User: The target is a polyketide cyclase from an unclassified Pseudonocardia.

Target sequence: MHERGSAMIEARASVEIGVEAAAAWVVVANYRLDPLWRNGVLEMTPSPDGVVRPGTTTVERMRLAGRTMRNDGVVRLVDPGASFEWRTTAGAEAEGSRTVVALGAGRCRVTLVLRVTPRGLSVLAAPALGPMLRRGLRADAVRLARLVEGRERQPGVDISGSSTHS

Starting minibinder: DPLEILENPEVFKNDVDFMRALIEEFGGELADPDDPDGQEFEALIKSPDVDPEQLKDWYKRVYLN

This is the structural model for those sequences.
Amino acid sequence: MHERGSAMIEARASVEIGVEAAAAWVVVANYRLDPLWRNGVLEMTPSPDGVVRPGTTTVERMRLAGRTMRNDGVVRLVDPGASFEWRTTAGAEAEGSRTVVALGAGRCRVTLVLRVTPRGLSVLAAPALGPMLRRGLRADAVRLARLVEGRERQPGVDISGSSTHS
Amino acid sequence: DPLEILENPEVFKNDVDFMRALIEEFGGELADPDDPDGQEFEALIKSPDVDPEQLKDWYKRVYLN
């Protein structure tokens, strides 16, 4: 019997944002901005730069649990303005999606999906890993919402000091 | 084989250290209240005298039962 493999652990989080879907899309679909809202991401370099296209590749350096990791990825499917799917090509074994749905009245919902194949002792941890991943993804989604709303609520106001990078 | 990592003391220690750091990074939160298997795993990992045999027994009960 060959190993059925470690099943992927799936985590999902959604957040409603008080902006038009397009305003959320230009942030969530631009990997260059990931360090501003994803915990632990030190650098994220998409190629080509800008909003994702099918075949956009990424090089990610992140810190997790005191360790620096490199994860490479590729964007597979893009529904412009609405969603895209991604998977890793090196590093952690993961895949997922980011989706933006208009709710009307200047509001939208962003949904983040992450699926991870655990490695090492994490294979044994699968029952605990899902909830932890979901909580982390939720926190990232909240930070994304704050970033997007902050950019929209103050379009003509000069936010003096360091706030332009938060 | 996931159980093979439990037989190498250096790999086991390294993975336990990583898991503890990971739990702490996510706020030290226990598994969900309605996930007793996850809560048991977390307790085993946090135990100062964590034993590979306890983790092996836990794995067999949760995944192979």

Model: All structures and binding effects discussed here are predicted by computation rather than measured in a laboratory.

User: What does F18Y, in the binder's second helix, do in the first trial?

Model: The starting design has no reliable placement on the target, so F18 has no known partners. The replacement is predicted to weaken binding, and the start remains the current lead. Tyrosine adds a hydroxyl to the ring, but the variant's placement is also uncertain, so contacts cannot explain the loss.

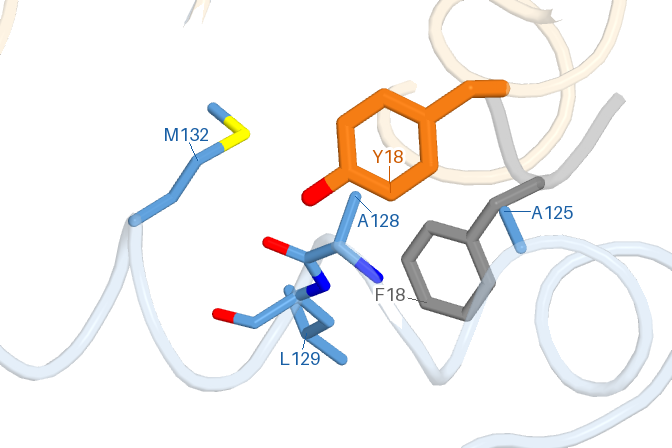
F18Y near target A125, A128 and M132, with the old binder laid onto the new pose, the old side chain gray, the new one orange and target residues blue. Throughout, dashed lines are the polar contacts of just the one model drawn; only those that persist from model to model count as bonds in the text.

User: What about E29D, in a binder loop?

Model: The partners of E29 are likewise unknown. Computed binding is essentially unchanged, and the replacement is not kept. Aspartate holds the same charge on a shorter side chain, and the binder still has no settled position.

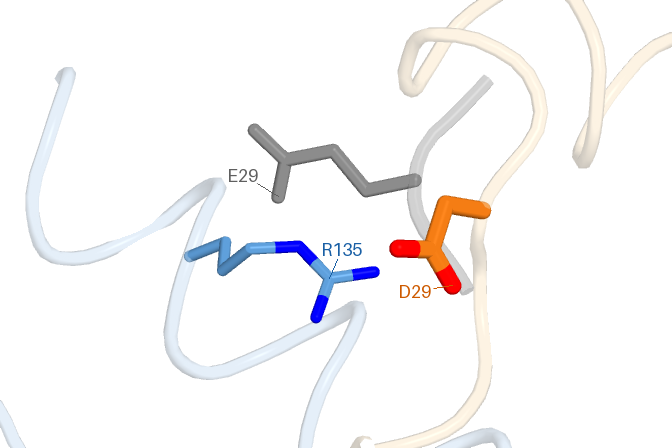
E29D beside target R135.

User: How do L6V in helix 1 and F18V in helix 2 fare together?

Model: Neither original residue has contacts that can be trusted. Computed binding goes down, so the current lead stays. Both valines offer less nonpolar surface, but without a dependable model of the complex, the cause is open.

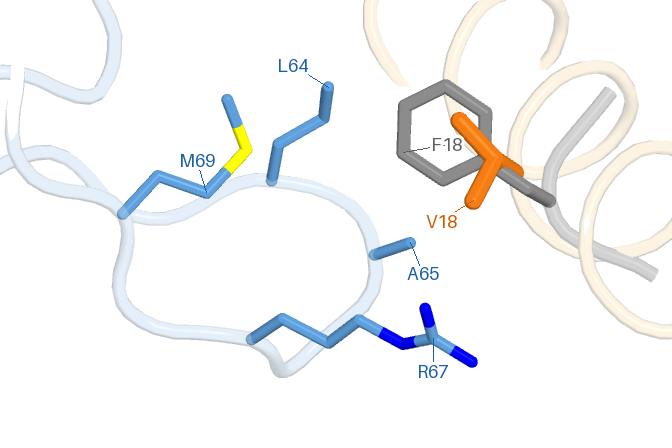
F18V with target L64, A65, R67 and M69.

User: And L6I in helix 1 with D15F in helix 2?

Model: L6 and D15 have no assignable partners either. This pair is predicted to strengthen binding greatly, and the variant becomes the current lead. The binder now has a defined position, with its I6 against target L124 and its F15 against target L121, L124 and A125. Trading a charge for an aromatic ring plausibly suits this nonpolar helical patch, though the trial does not separate the two replacements.

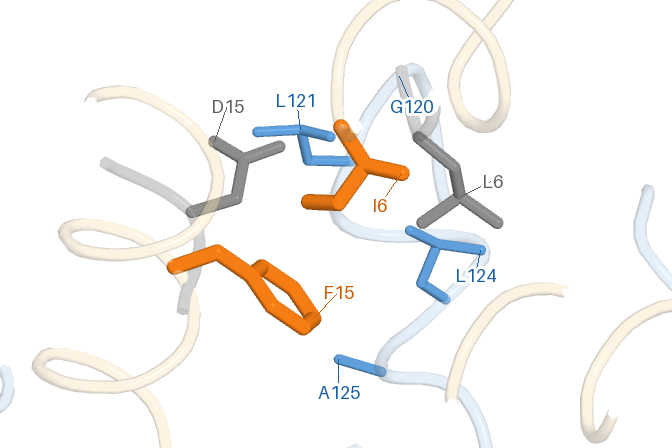
D15F and L6I with target G120, L121, L124 and A125.

User: What happens with E25A in helix 2 and L30I in the following loop?

Model: Binder E25 hydrogen-bonds to the backbone of target A65. Binder L30 lies against target P131 and M132 and makes a backbone hydrogen bond to R135. The pair is computed to be strongly unfavorable and is dropped. The binder's placement becomes uncertain again. Alanine cannot make a side-chain hydrogen bond, and isoleucine branches nearer the backbone than leucine, so either could be responsible.

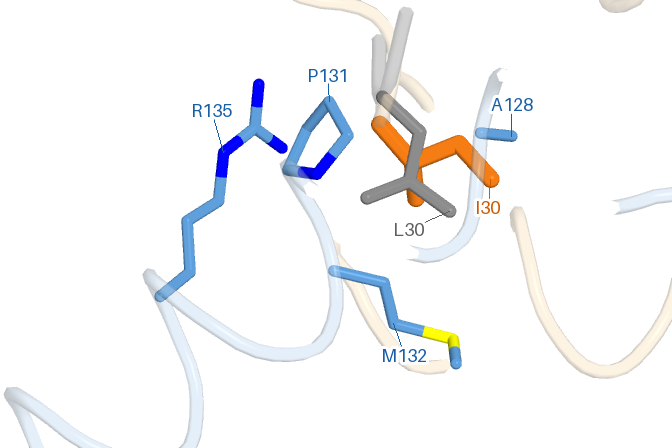
L30I with target P131, M132 and R135.

User: What about L30V with L64E, in the binder's fourth helix?

Model: L30 has those contacts with target P131, M132 and R135, while the binder's L64 has no consistent partner. Computed binding falls, leaving the current lead in place. V30 reaches only target M132, binder F26 no longer rests on target R135, and E64 finds no lasting contact. Valine may be too short for this spot, although an effect of E64 cannot be excluded.

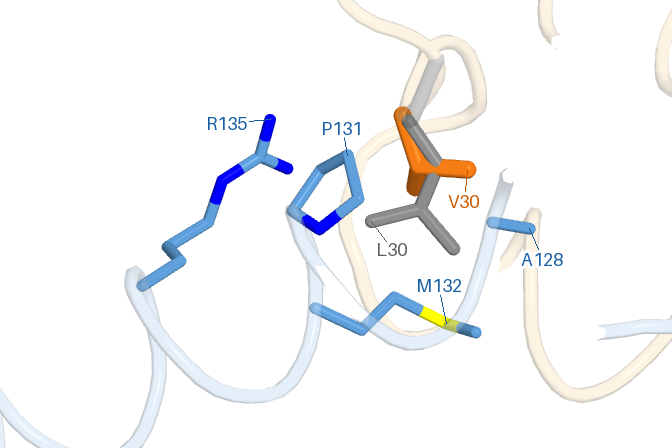
L30V with target P131, M132 and R135.

User: How does the design respond to I5V in helix 1 and F41L in helix 3?

Model: Binder I5 touches target L121, and F41 covers target L124, A125 and P127. Predicted binding stays about level, and neither replacement is carried forward. V5 still meets L121, while L41 retains only P127. Smaller nonpolar residues seem tolerated here, despite the lost contacts.

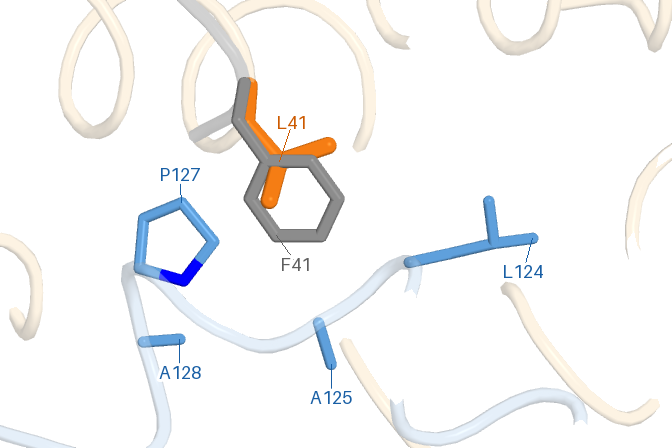
F41L with target L124, A125 and P127.

User: What do F15M and L64A in the binder do?

Model: F15 sits against target L121, L124 and A125, and binder L64 has no regular target contact. The pair is predicted to weaken binding sharply and is set aside. M15 keeps only L124, A64 remains unengaged, and binder Y59 loses target V123 and L124. A flexible methionine probably covers this patch less well than a broad ring, though L64A may contribute indirectly.

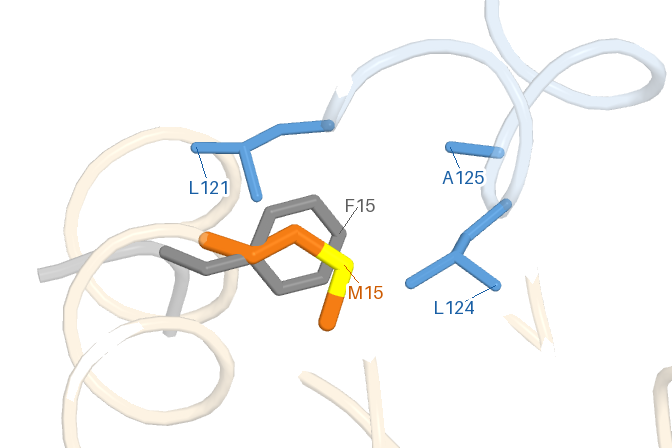
F15M with target L121, L124 and A125.

User: And F18L with Y63F, in helix 4?

Model: In the current lead, F18 rests on target L64, A65 and R67, and Y63 on target R4 and G5. These replacements are computed to be unfavorable and are not kept. L18 holds only R67, while F63 leaves its old partners and just grazes target A126. Lost packing at either position could account for the result.

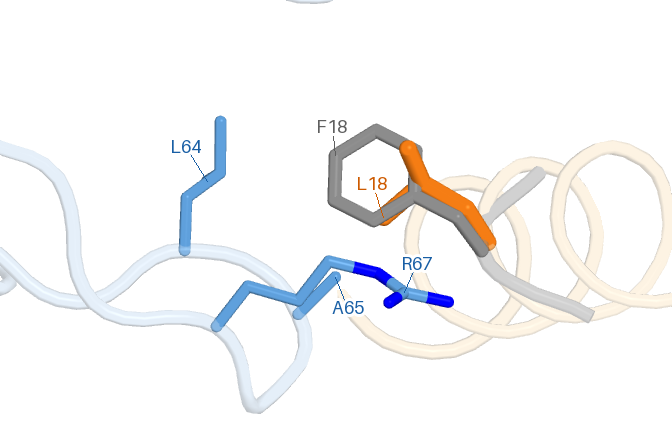
F18L with target L64, A65 and R67.

User: What comes of F26I in helix 2 and D32V in the loop?

Model: Binder F26 contacts target M132, R135 and G136, and D32 forms a salt bridge with target R134. Computed binding drops steeply, so the current lead stands. I26 only brushes M132 and R135, and V32 trades the salt bridge for a faint touch on target P131. Binder V62 gains target P127, but F15 loses target A125. Removing the ring and the charge likely loosens the hold on this stretch of target helix, in unknown shares.

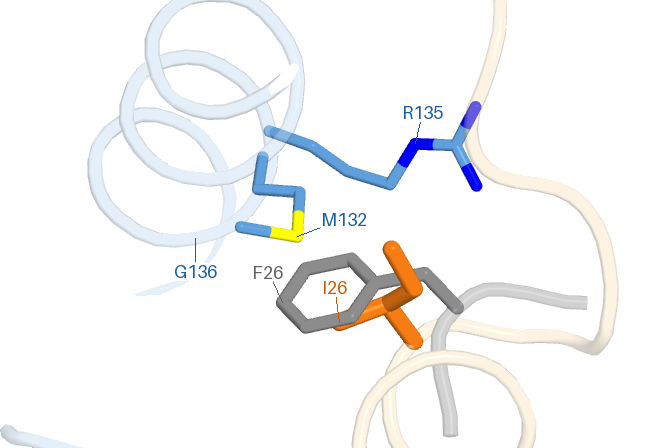
F26I with target M132, R135 and G136.

User: How about F18W together with L30Y?

Model: F18 starts against target L64, A65 and R67, and L30 engages target P131, M132 and R135. The combination is predicted to weaken binding and is discarded. W18 touches only R67, and Y30 has no persistent partner. Binder F15 also loses target A125, and F26 its packing against target R135. The larger rings may fit poorly and shift their neighbors.

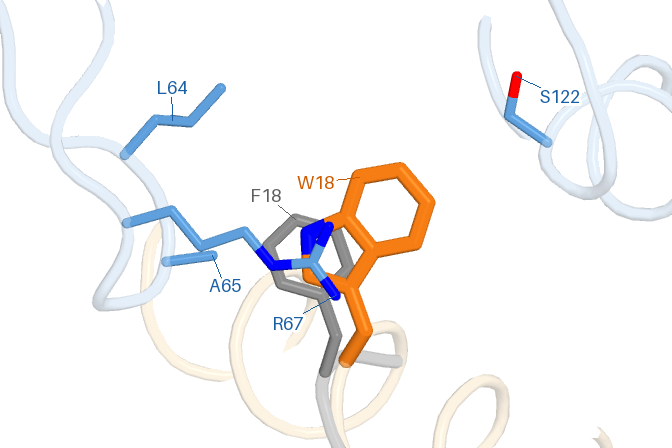
F18W with target L64, A65, R67 and S122.

User: What is the effect of E25I with D32R?

Model: E25 supplies the hydrogen bond to the backbone of target A65, and D32 the salt bridge to target R134. Computed binding goes down by a wide margin, and the current lead is retained. The variant cannot be placed reliably. Isoleucine has no polar side-chain group, and arginine could repel R134, so both are plausible causes.

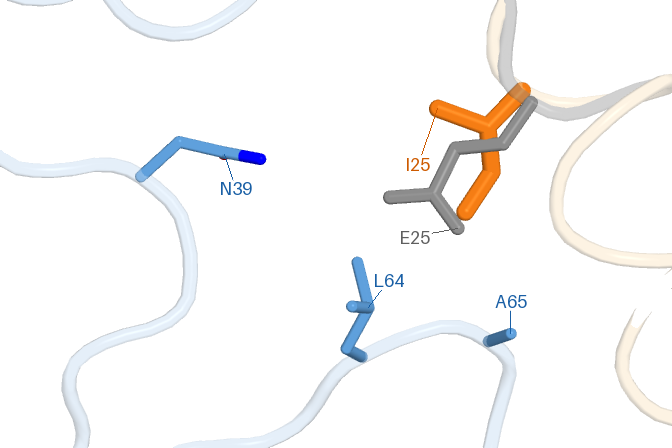
E25I with target N39, L64 and A65.

User: What about F15Y and A21E, both in helix 2?

Model: F15 meets target L121, L124 and A125, while A21 touches target A65. The pair is computed to be unfavorable, so neither stays. Y15 keeps L121 and L124 and hydrogen-bonds to the L124 backbone, but loses A125. E21 still touches A65. The new bond may not repay the cost of moving polar groups out of water and against nonpolar surface.

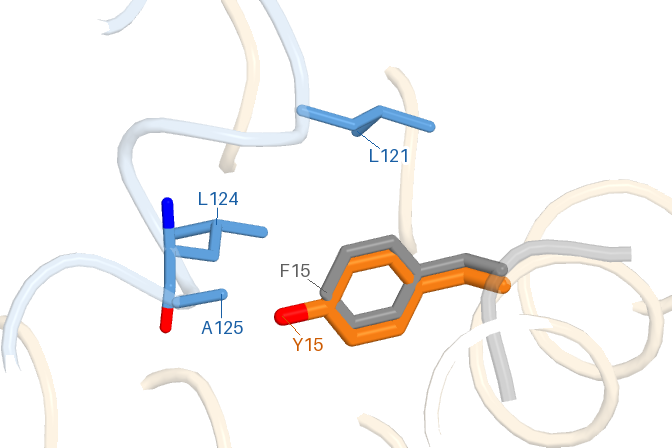
F15Y with target L121, L124 and A125.

User: How do I5E and F41W fare?

Model: I5 lies against target L121, and F41 against target L124, A125 and P127. Computed binding goes up substantially, and both replacements enter the current lead. E5 still touches L121. W41 hydrogen-bonds to the L124 backbone and spreads over target A125, P127 and A128. Binder L55 gains target L124, while Y59 loses target V123. Tryptophan's wider ring and NH donor offer a likely explanation, but its effect is not separated from that of I5E.

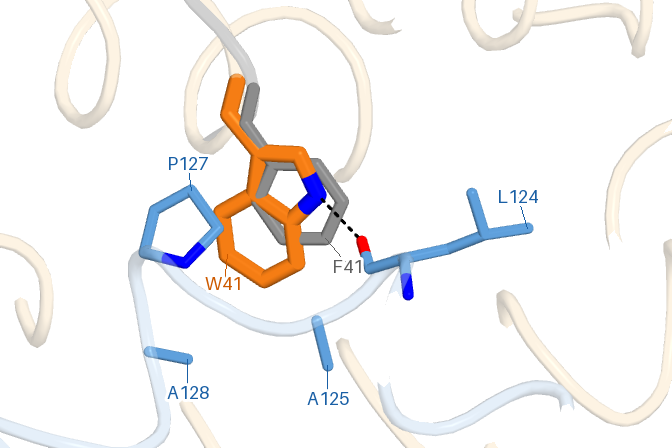
F41W with target L124, A125, P127 and A128.

User: What does D51T, in a binder loop, do?

Model: D51 makes no sustained contact with the target. The replacement is predicted to strengthen binding and joins the current lead. T51 makes none either, so contacts do not explain the gain. An effect on loop shape or overall charge is possible.

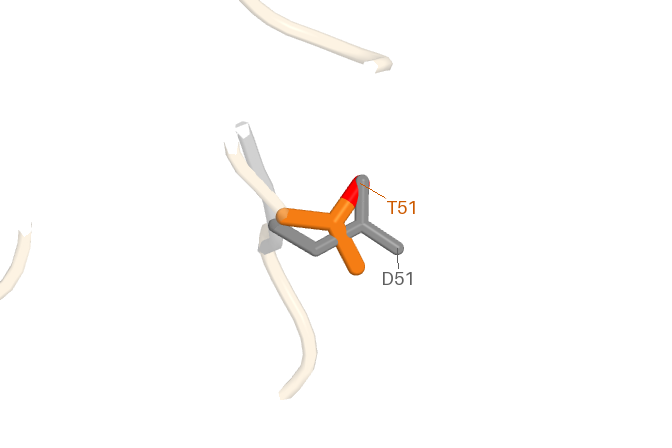
D51T, with no target residue near enough to be drawn.

User: And V11L with F26S, both in helix 2?

Model: V11 touches target L121. F26 now lies against target M132 and R135, with a backbone hydrogen bond to R135. The pair is computed to be highly unfavorable and is not adopted. L11 only skims L121, and S26 keeps just a marginal contact with R135. Elsewhere, binder I6 gains packing with target L121, E25 with target A65, and L30 gains a backbone hydrogen bond to R135, while P2 loses target G120. Losing the ring over M132 probably matters, though the longer leucine may also fit badly.

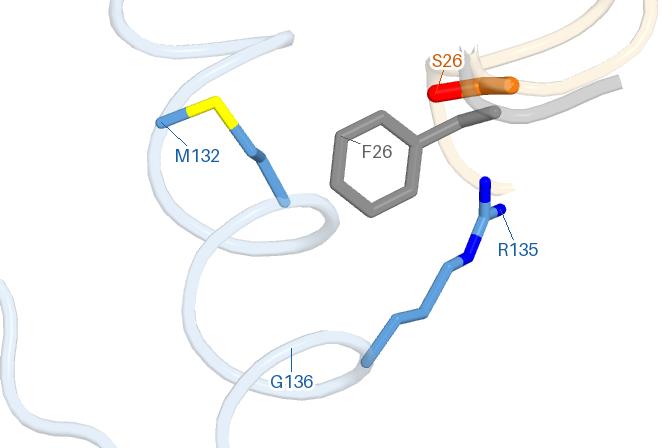
F26S with target M132, R135 and G136.

User: Which design comes out best overall?

Model: It is the one carrying I5E, L6I, D15F, F41W and D51T. It has a confidently modelled interface and is predicted to bind far more strongly than the start.

Final sequence: DPLEEIENPEVFKNFVDFMRALIEEFGGELADPDDPDGQEWEALIKSPDVTPEQLKDWYKRVYLN

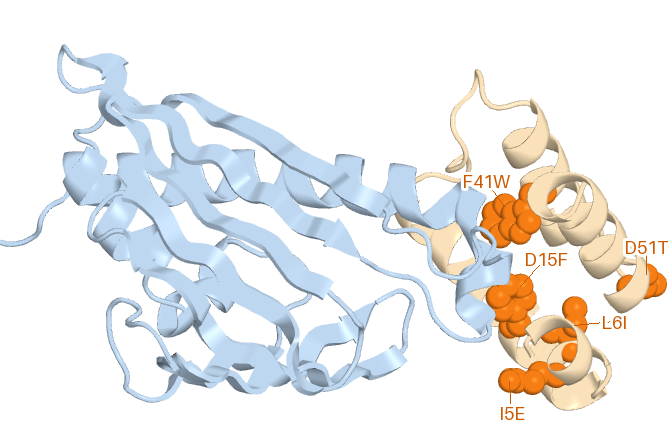
The final complex, with the target pale blue, the binder pale orange and side chains that differ from the start as orange spheres.

User: What does this target want from a binder?

Model: The predictions favor broad nonpolar coverage of the target's helical surface from L121 to A128. Binder I6 and F15 serve it, as does W41, which adds a hydrogen bond to the target backbone. P2, V11, L55, W58 and Y59 surround them. Phenylalanine is favored at binder position 18, against target L64, A65, R67 and M69, and at 26, against target M132 and R135. Leucine suits position 30, beside target P131 and M132. Among polar contacts, the predictions favor keeping binder E25 for the backbone of target A65 and D32 for target R134. Away from the interface, threonine is preferred to aspartate at 51.

They disfavor designs that shrink F26, remove the acids at 25 and 32, or put methionine or tyrosine at 15. Shape appears to matter more than bulk, since both smaller and larger residues at 18 and 30 come with weaker computed binding. Most of these preferences rest on paired replacements, so each position's share remains an inference.